Biochemist: The site on this Micrococcales flavin reductase like domain-containing protein mixes acidic and basic side chains with nonpolar patches and exposed loop backbone. How does a nanobody satisfy all of them at once?

Target: MTLNDEMVAPVHQQQLVSQEAFRGAMGAIPTPVSIVTTALGAPHGTTVSAFASLSLDPPMVLVSLQDNSDLLEMIRQTKRFGLNVLAYNQGDIAATFAQRGIDRFAQVDWQMDHGSPRLAGVASWTACRVADFVTAGDHVIVTGLVESAFDVDIAGLVYQHRRFGHFTPTEPAP

Starting nanobody: DVQLVESGGGLVQPGGSLRLSCAASESIVSKYMMAWYRQGPGEQRELVAVIFGDGSLYYADSVKGRFTISRDNAKNMVYLLMSNLRPEDTAVYYCNRDLDGPWGQGTQVTVSS

Modelled complex:
């Protein structure tokens, strides 16, 4: 019987796409832009594009947050978050909630709604109670039961190829 | 397993300034949100300012434009620079990493003519 002393390279280094190629592929996707918010004594929020509808019955969404973010840690305690899908004219708000060294919520109009901060003028609002946390890679997927929602008939903010844009229908509404 | 120590309080005239310091035992200041709270005589403890791990800030309306929170990661220090102090700012000031406690002894700030 022969002992096999082979070197095993990490799978992600040999079988996965480079970070550069991955970023290129993801940048080609037109993505919606949101501010995910919560409040634990203080309001906090970050710009997030990794969110989606998850379920109709019950009504649920998901958001993906970095595993080491304060927003995630606050949401673990509040068990609530707001999903503020930005309107086409809110690129400045998207930039504000990605900045360092400023009081983000001093820069915008907002109010508490179902326990989470709702920003003024958003295209869509969903107020969520946390259902589950799912660790995946360097992120945590937070699932939320939607307790309240509304939308406005306005184009949403879109991000693609490192540029802001907006949705333009190719066909008339029914 | 506490070990946030507040200092820098004192007696100051209205319109004056003070800088409070919060010494942390380890390098938690650069990774986690840090906050200042205060509790005035007969009042509930209130949040004053937050510096988040991503560098964003929050200030209570009562102190906006007058107080500045900052940190020095190399020294594991969080600061609260208080300017244009008013009698209403008289309180014991606490720093905390966990927005719900536990609380240390704090540092007394008294604003009096």

Structural biologist: Mostly through CDR2. Numbering sequentially along each chain, binder residues 52 to 59 reach the target's P43 and H44, helical D70, and the stretch from R100 to R104. The binder's M33, in CDR1, lies against target D70 and M74. All structures and outcomes here are computed by prediction, not measured.

Biochemist: Is Y59M/D98F worth synthesizing for tighter binding?

Structural biologist: Likely yes; it is predicted to bind better and becomes the working design. In CDR2, M59 keeps the backbone hydrogen bond to target D103 but loses tyrosine's packing. In CDR3, D98 only grazed target Q77, whereas F98 brushes L40, G41, A42 and M74, nonpolar surroundings that plausibly suit a ring. Binder M33 loses a backbone hydrogen bond to D70 but reaches E73. Neither swap can take sole credit.

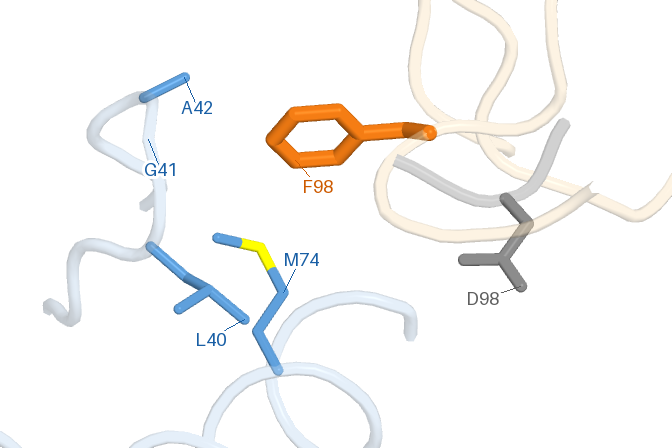
D98F near target L40, G41, A42 and M74, with the old side chain gray, the new one orange and target residues blue. Only one of the repeated predictions is pictured each time, with dashes for its possible hydrogen bonds; the text counts only contacts that most of the models share.

Biochemist: Does F52Q leave the nanobody binding better or worse than the working design?

Structural biologist: Much worse, by prediction, with no reliable pose. F52 in CDR2 rests against target H44 and D70, and a flexible, polar amide probably cannot replace that broad, flat surface.

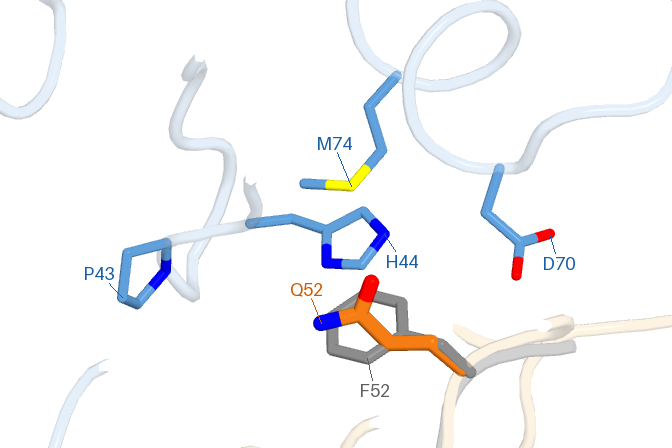
F52Q laid onto the earlier pose, beside target P43, H44, D70 and M74.

Biochemist: L99Q in CDR3: stronger or weaker?

Structural biologist: Stronger in the prediction, so it joins the working design. Leucine simply packed against target L40. Glutamine keeps that contact and hydrogen-bonds to the L40 backbone, which probably explains the gain. Binder F52 also reaches target M74.

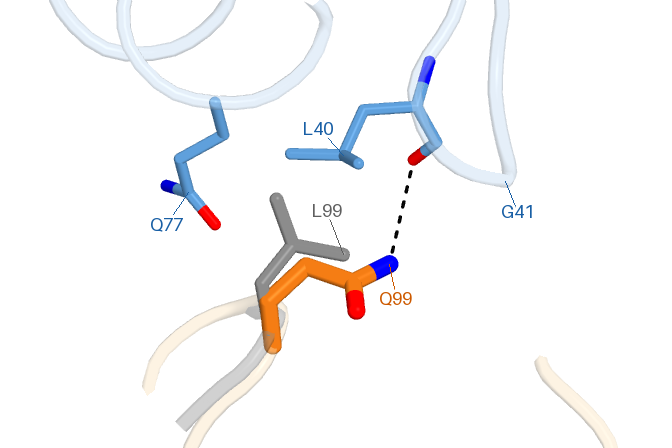
L99Q beside target L40, G41 and Q77.

Biochemist: Does F52H/Y58R gain or lose affinity?

Structural biologist: It loses a great deal of predicted affinity, and the model cannot place it confidently. Histidine is smaller and more polar than F52, while arginine puts a charge where Y58 covered the target's nonpolar A42 and P43. Either could be responsible.

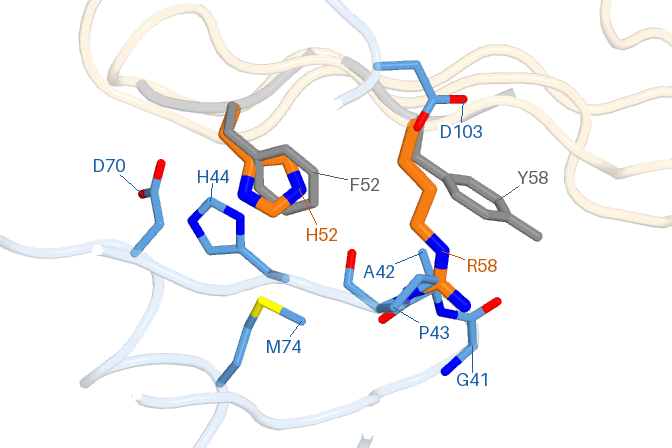
F52H/Y58R laid onto the earlier pose, near target A42, P43, H44 and D70.

Biochemist: Would F52L/L57N be worth making?

Structural biologist: No, it is predicted to bind far worse, without a dependable pose. Leucine keeps position 52 hydrophobic but lacks the ring. L57 lay along target G101, I102 and D103, pairing backbones with I102, and asparagine offers less nonpolar surface there. The two effects cannot be separated.

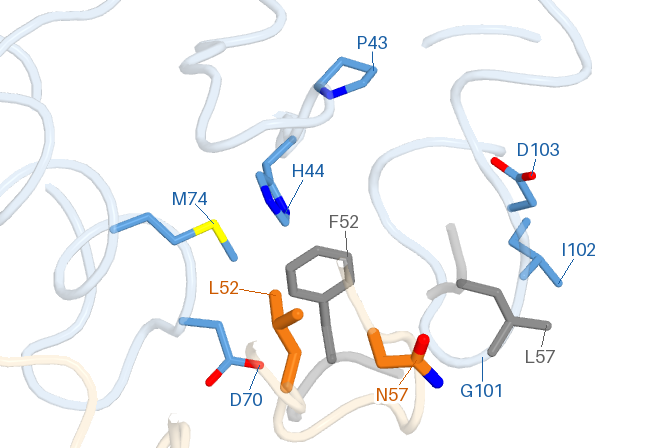
F52L/L57N near target H44, D70, M74, G101, I102 and D103.

Biochemist: Is S56E/Q99I better or worse than the working design?

Structural biologist: Worse, as modelled, despite added contacts. S56 in CDR2 packed against target R104; glutamate forms a salt bridge with it, hydrogen-bonds to H44 and touches F105. Binder I99 spreads across target L40, E73, M74 and Q77 but cannot make glutamine's hydrogen bond. That loss, or the cost of burying a carboxylate, may outweigh the additions.

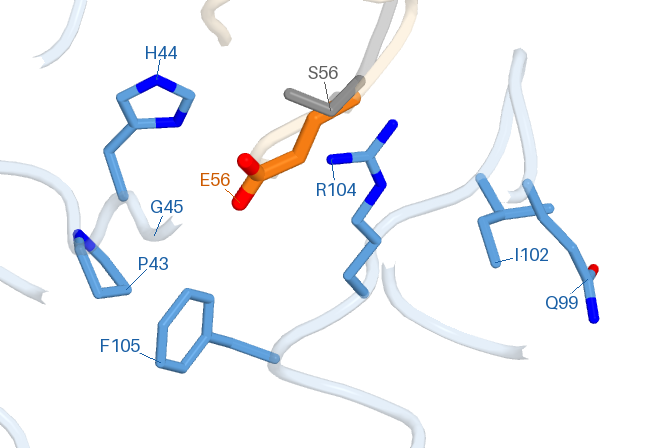
S56E among target H44, I102, R104 and F105.

Biochemist: Stronger or weaker for F52S/Y58K?

Structural biologist: Far weaker is the prediction, and no convincing complex emerges. Both aromatic rings go: serine is too short to cover target H44, D70 and M74, and lysine brings charge to A42 and P43. Lost packing is the likely cause.

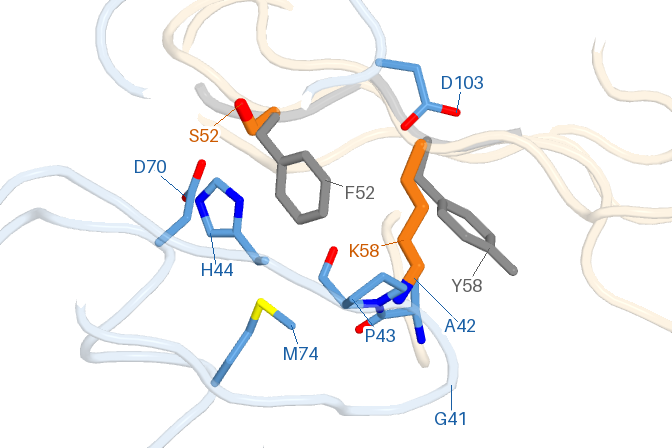
F52S/Y58K laid onto the earlier pose, near target A42, P43, H44, D70 and M74.

Biochemist: Does affinity rise or fall with G53S/M59Y?

Structural biologist: Neither; predicted affinity is about unchanged. S53 keeps glycine's backbone hydrogen bond to target D70 and adds another through its hydroxyl. Restored Y59 packs on target D103, but binder K64 loses its salt bridge to that residue. These effects may cancel, and the working design stays as it is.

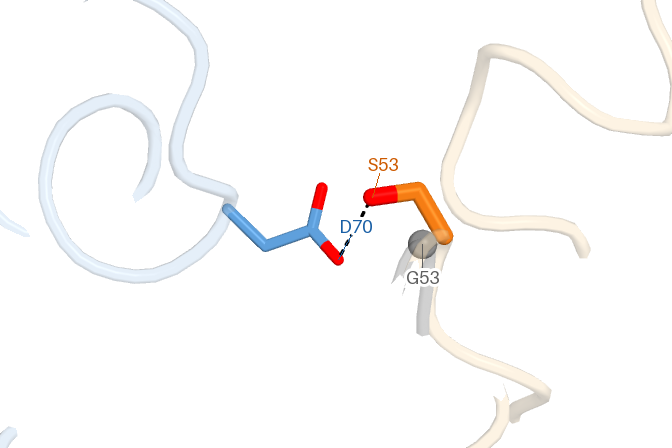
G53S beside target D70.

Biochemist: Should S56V/Y58R go on a synthesis list?

Structural biologist: No, binding is expected to be much poorer, and the pose is uncertain. Valine puts a branched, nonpolar group by target R104, while arginine again removes the ring from A42 and P43. Y58 looks useful, but these variants never change it alone.

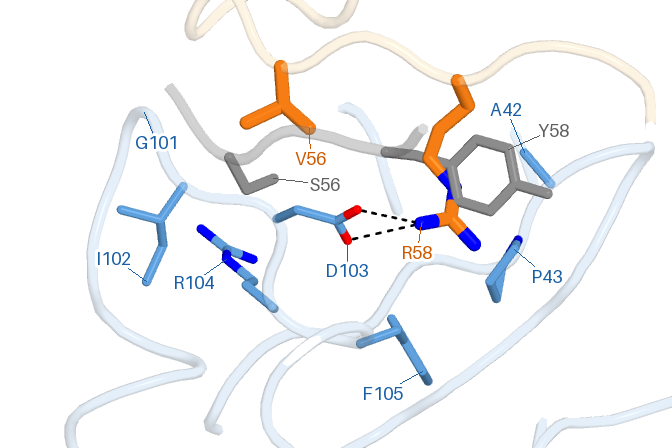
S56V/Y58R near target A42, P43, I102, D103 and R104.

Biochemist: And S56L alone, better or worse?

Structural biologist: Much worse in the model, with no trustworthy placement. This time position 56 is isolated. The space by target R104 seems to suit small, polar serine better than a bulky hydrocarbon. Size may not be everything, since glutamate there still allowed a pose.

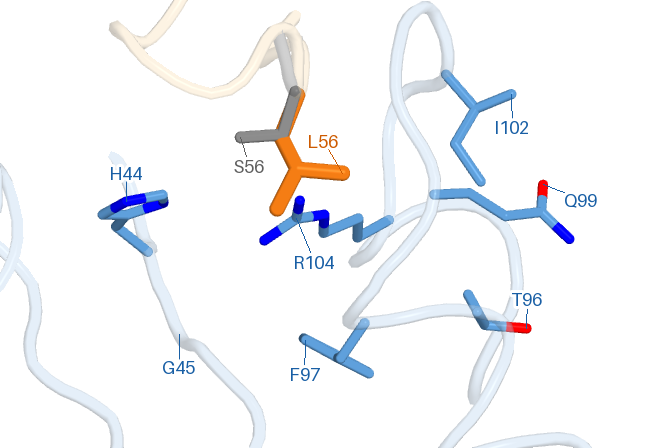
S56L laid onto the earlier pose, near target H44, Q99, I102 and R104.

Biochemist: Does S56G/L57R come out stronger or weaker?

Structural biologist: Weaker, by prediction. G56 only skims the target's Q99, I102 and R104, where serine packed against R104. R57 keeps the backbone pairing with target I102 and adds a hydrogen bond to the G101 backbone, but loses leucine's contact with D103. Binder D54 gains a hydrogen bond to target H44, yet the thinner packing may matter more.

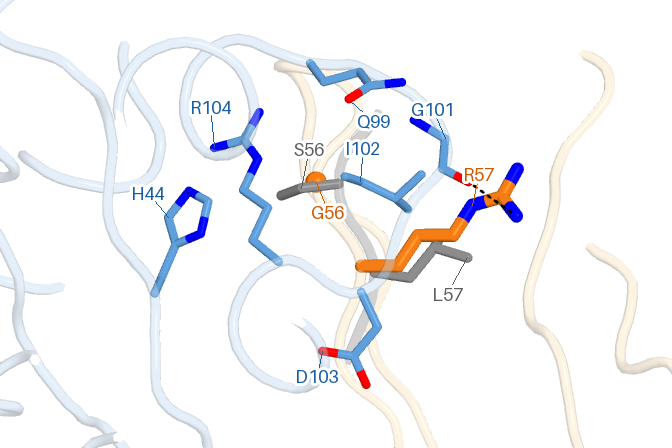
S56G/L57R beside target Q99, G101, I102, D103 and R104.

Biochemist: Does D54W gain affinity or lose it?

Structural biologist: It loses heavily in the prediction. D54 in CDR2 made a salt bridge with target R104 and a backbone hydrogen bond to R100. Tryptophan makes neither, lying against H44, I102 and D103 in a different pose. The lost charge, the added bulk or both probably displace the binder.

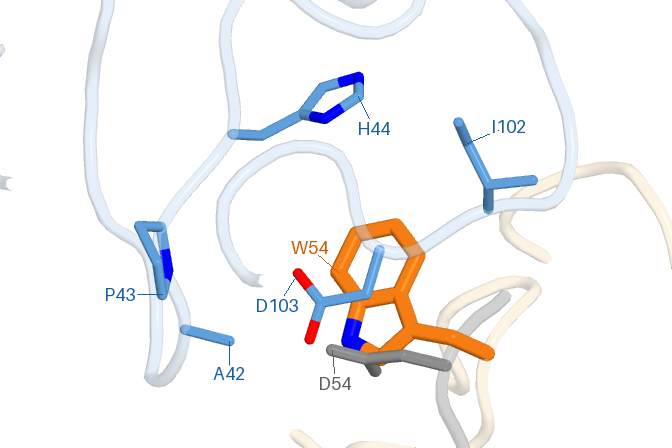
D54W near target H44, I102 and D103, with the old binder laid onto the new pose.

Biochemist: Is F52I/F98Y a candidate for synthesis?

Structural biologist: No, it is modelled as binding far worse and has no credible pose. Y98 adds a hydroxyl to a ring that only lightly touched target L40, A42 and M74. I suspect isoleucine more, since every replacement of F52 so far accompanies a large drop, but this pair cannot prove it.

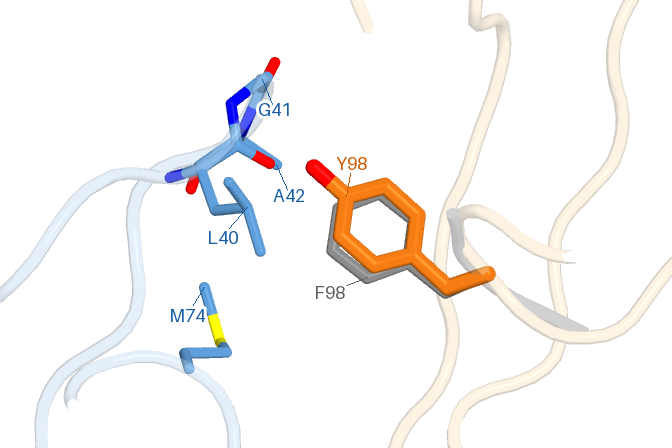
F98Y laid onto the earlier pose, near target L40, G41, A42 and M74.

Biochemist: Tell me whether D54S/F98L leaves the nanobody holding the target better or worse than the working design.

Structural biologist: Far worse, as computed, with the docking unresolved. Serine cannot form the salt bridge to target R104, and leucine offers less surface toward L40, A42 and M74. The result fits a need for an acid at binder position 54, though the second swap may contribute.

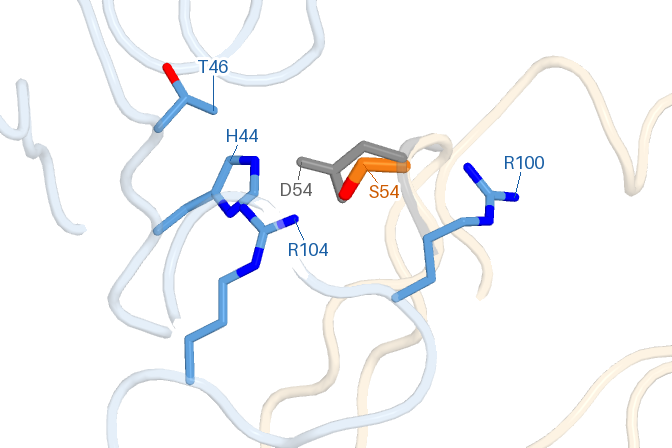
D54S laid onto the earlier pose, near target H44, T46, R100 and R104.

Biochemist: Which word fits M33N, stronger or weaker?

Structural biologist: Weaker, by a wide predicted margin, and no pose is secure. Methionine stretches across D70, E73 and M74 on the target helix. Shorter, polar asparagine probably cannot supply the same nonpolar cover.

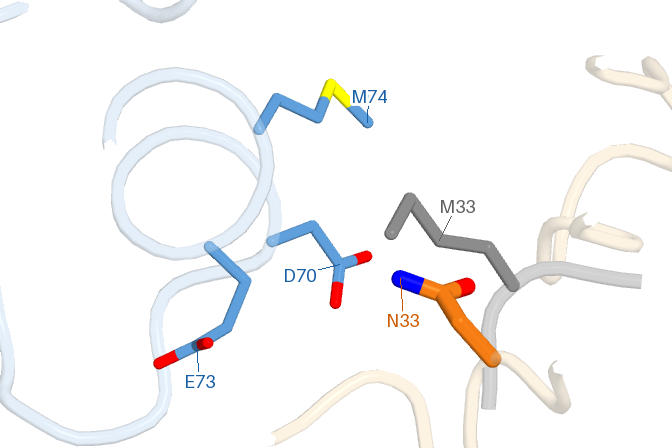
M33N beside target D70, E73 and M74.

Biochemist: Is affinity gained or lost with M33R/D54Y?

Structural biologist: Predicted affinity falls sharply, again without a reliable complex. Arginine might seem suited to target D70 and E73, but it replaces methionine's nonpolar tip near M74. Tyrosine meanwhile removes the acid facing R104. Both positions have proved sensitive alone, so either swap could be enough.

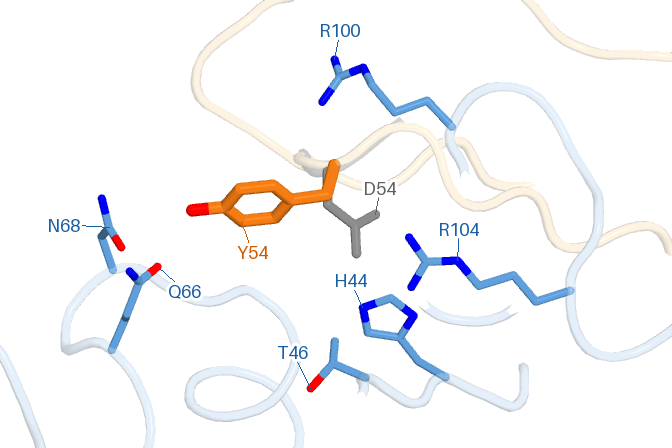
D54Y laid onto the earlier pose, near target H44, N68, R100 and R104.

Biochemist: Is G53R/D54E worth synthesizing?

Structural biologist: Likely yes; it is predicted to bind better and becomes the working design. G53 offered only a backbone hydrogen bond to target D70. Arginine keeps it, adds salt bridges to D70 and E73, and hydrogen-bonds to the N68 backbone. E54 retains aspartate's links to target R100 and R104 and gains a hydrogen bond to H44. It sits near the like-charged D70, and binder F52 loses touch with M74, but better charge pairing plausibly outweighs both. Neither swap is isolated.

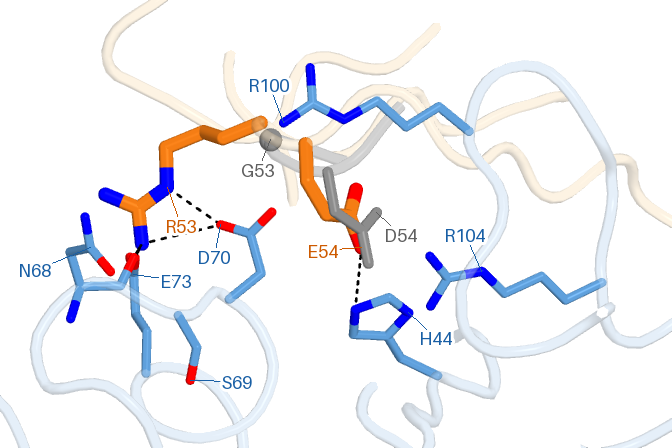
G53R/D54E among target H44, N68, D70, E73, R100 and R104.

Biochemist: Which design is best overall?

Structural biologist: That one, carrying G53R/D54E/Y59M/D98F/L99Q. It has a confidently modelled interface and is predicted to bind far better than the start.

Final nanobody: DVQLVESGGGLVQPGGSLRLSCAASESIVSKYMMAWYRQGPGEQRELVAVIFREGSLYMADSVKGRFTISRDNAKNMVYLLMSNLRPEDTAVYYCNRFQDGPWGQGTQVTVSS

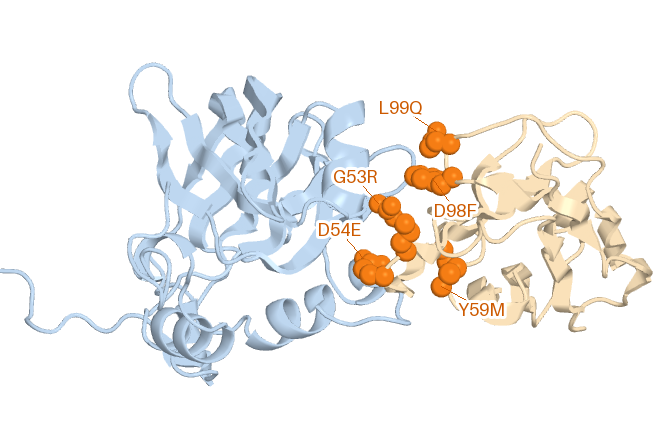
The whole final complex, target pale blue and binder pale orange, with side chains that differ from the start as orange spheres.

Biochemist: So what does this target want from a binder?

Structural biologist: The predictions favor nonpolar packing alongside matched charges. On the binder, keep methionine at 33 against the target helix and phenylalanine at 52 against H44 and D70. Position 54 favors an acid facing target R104, and glutamate there works well with arginine at 53 reaching D70 and E73. Keep small, polar serine at 56 and the backbone pairing of binder G55 and L57 with target G101 and I102. Leucine at 57 and tyrosine at 58 look worth retaining, though the evidence comes from paired swaps.

Position 59 appears to accept methionine or tyrosine, both hydrogen-bonding through the backbone to target D103. In CDR3, the predictions favor glutamine at 99 for the target's L40 backbone and, less certainly, phenylalanine at 98 beside L40 and A42. Avoid replacing the ring at 52, removing the charge at 54, putting polar residues at 33 or crowding 56 with hydrocarbon. Extra contacts alone do not ensure better predicted binding.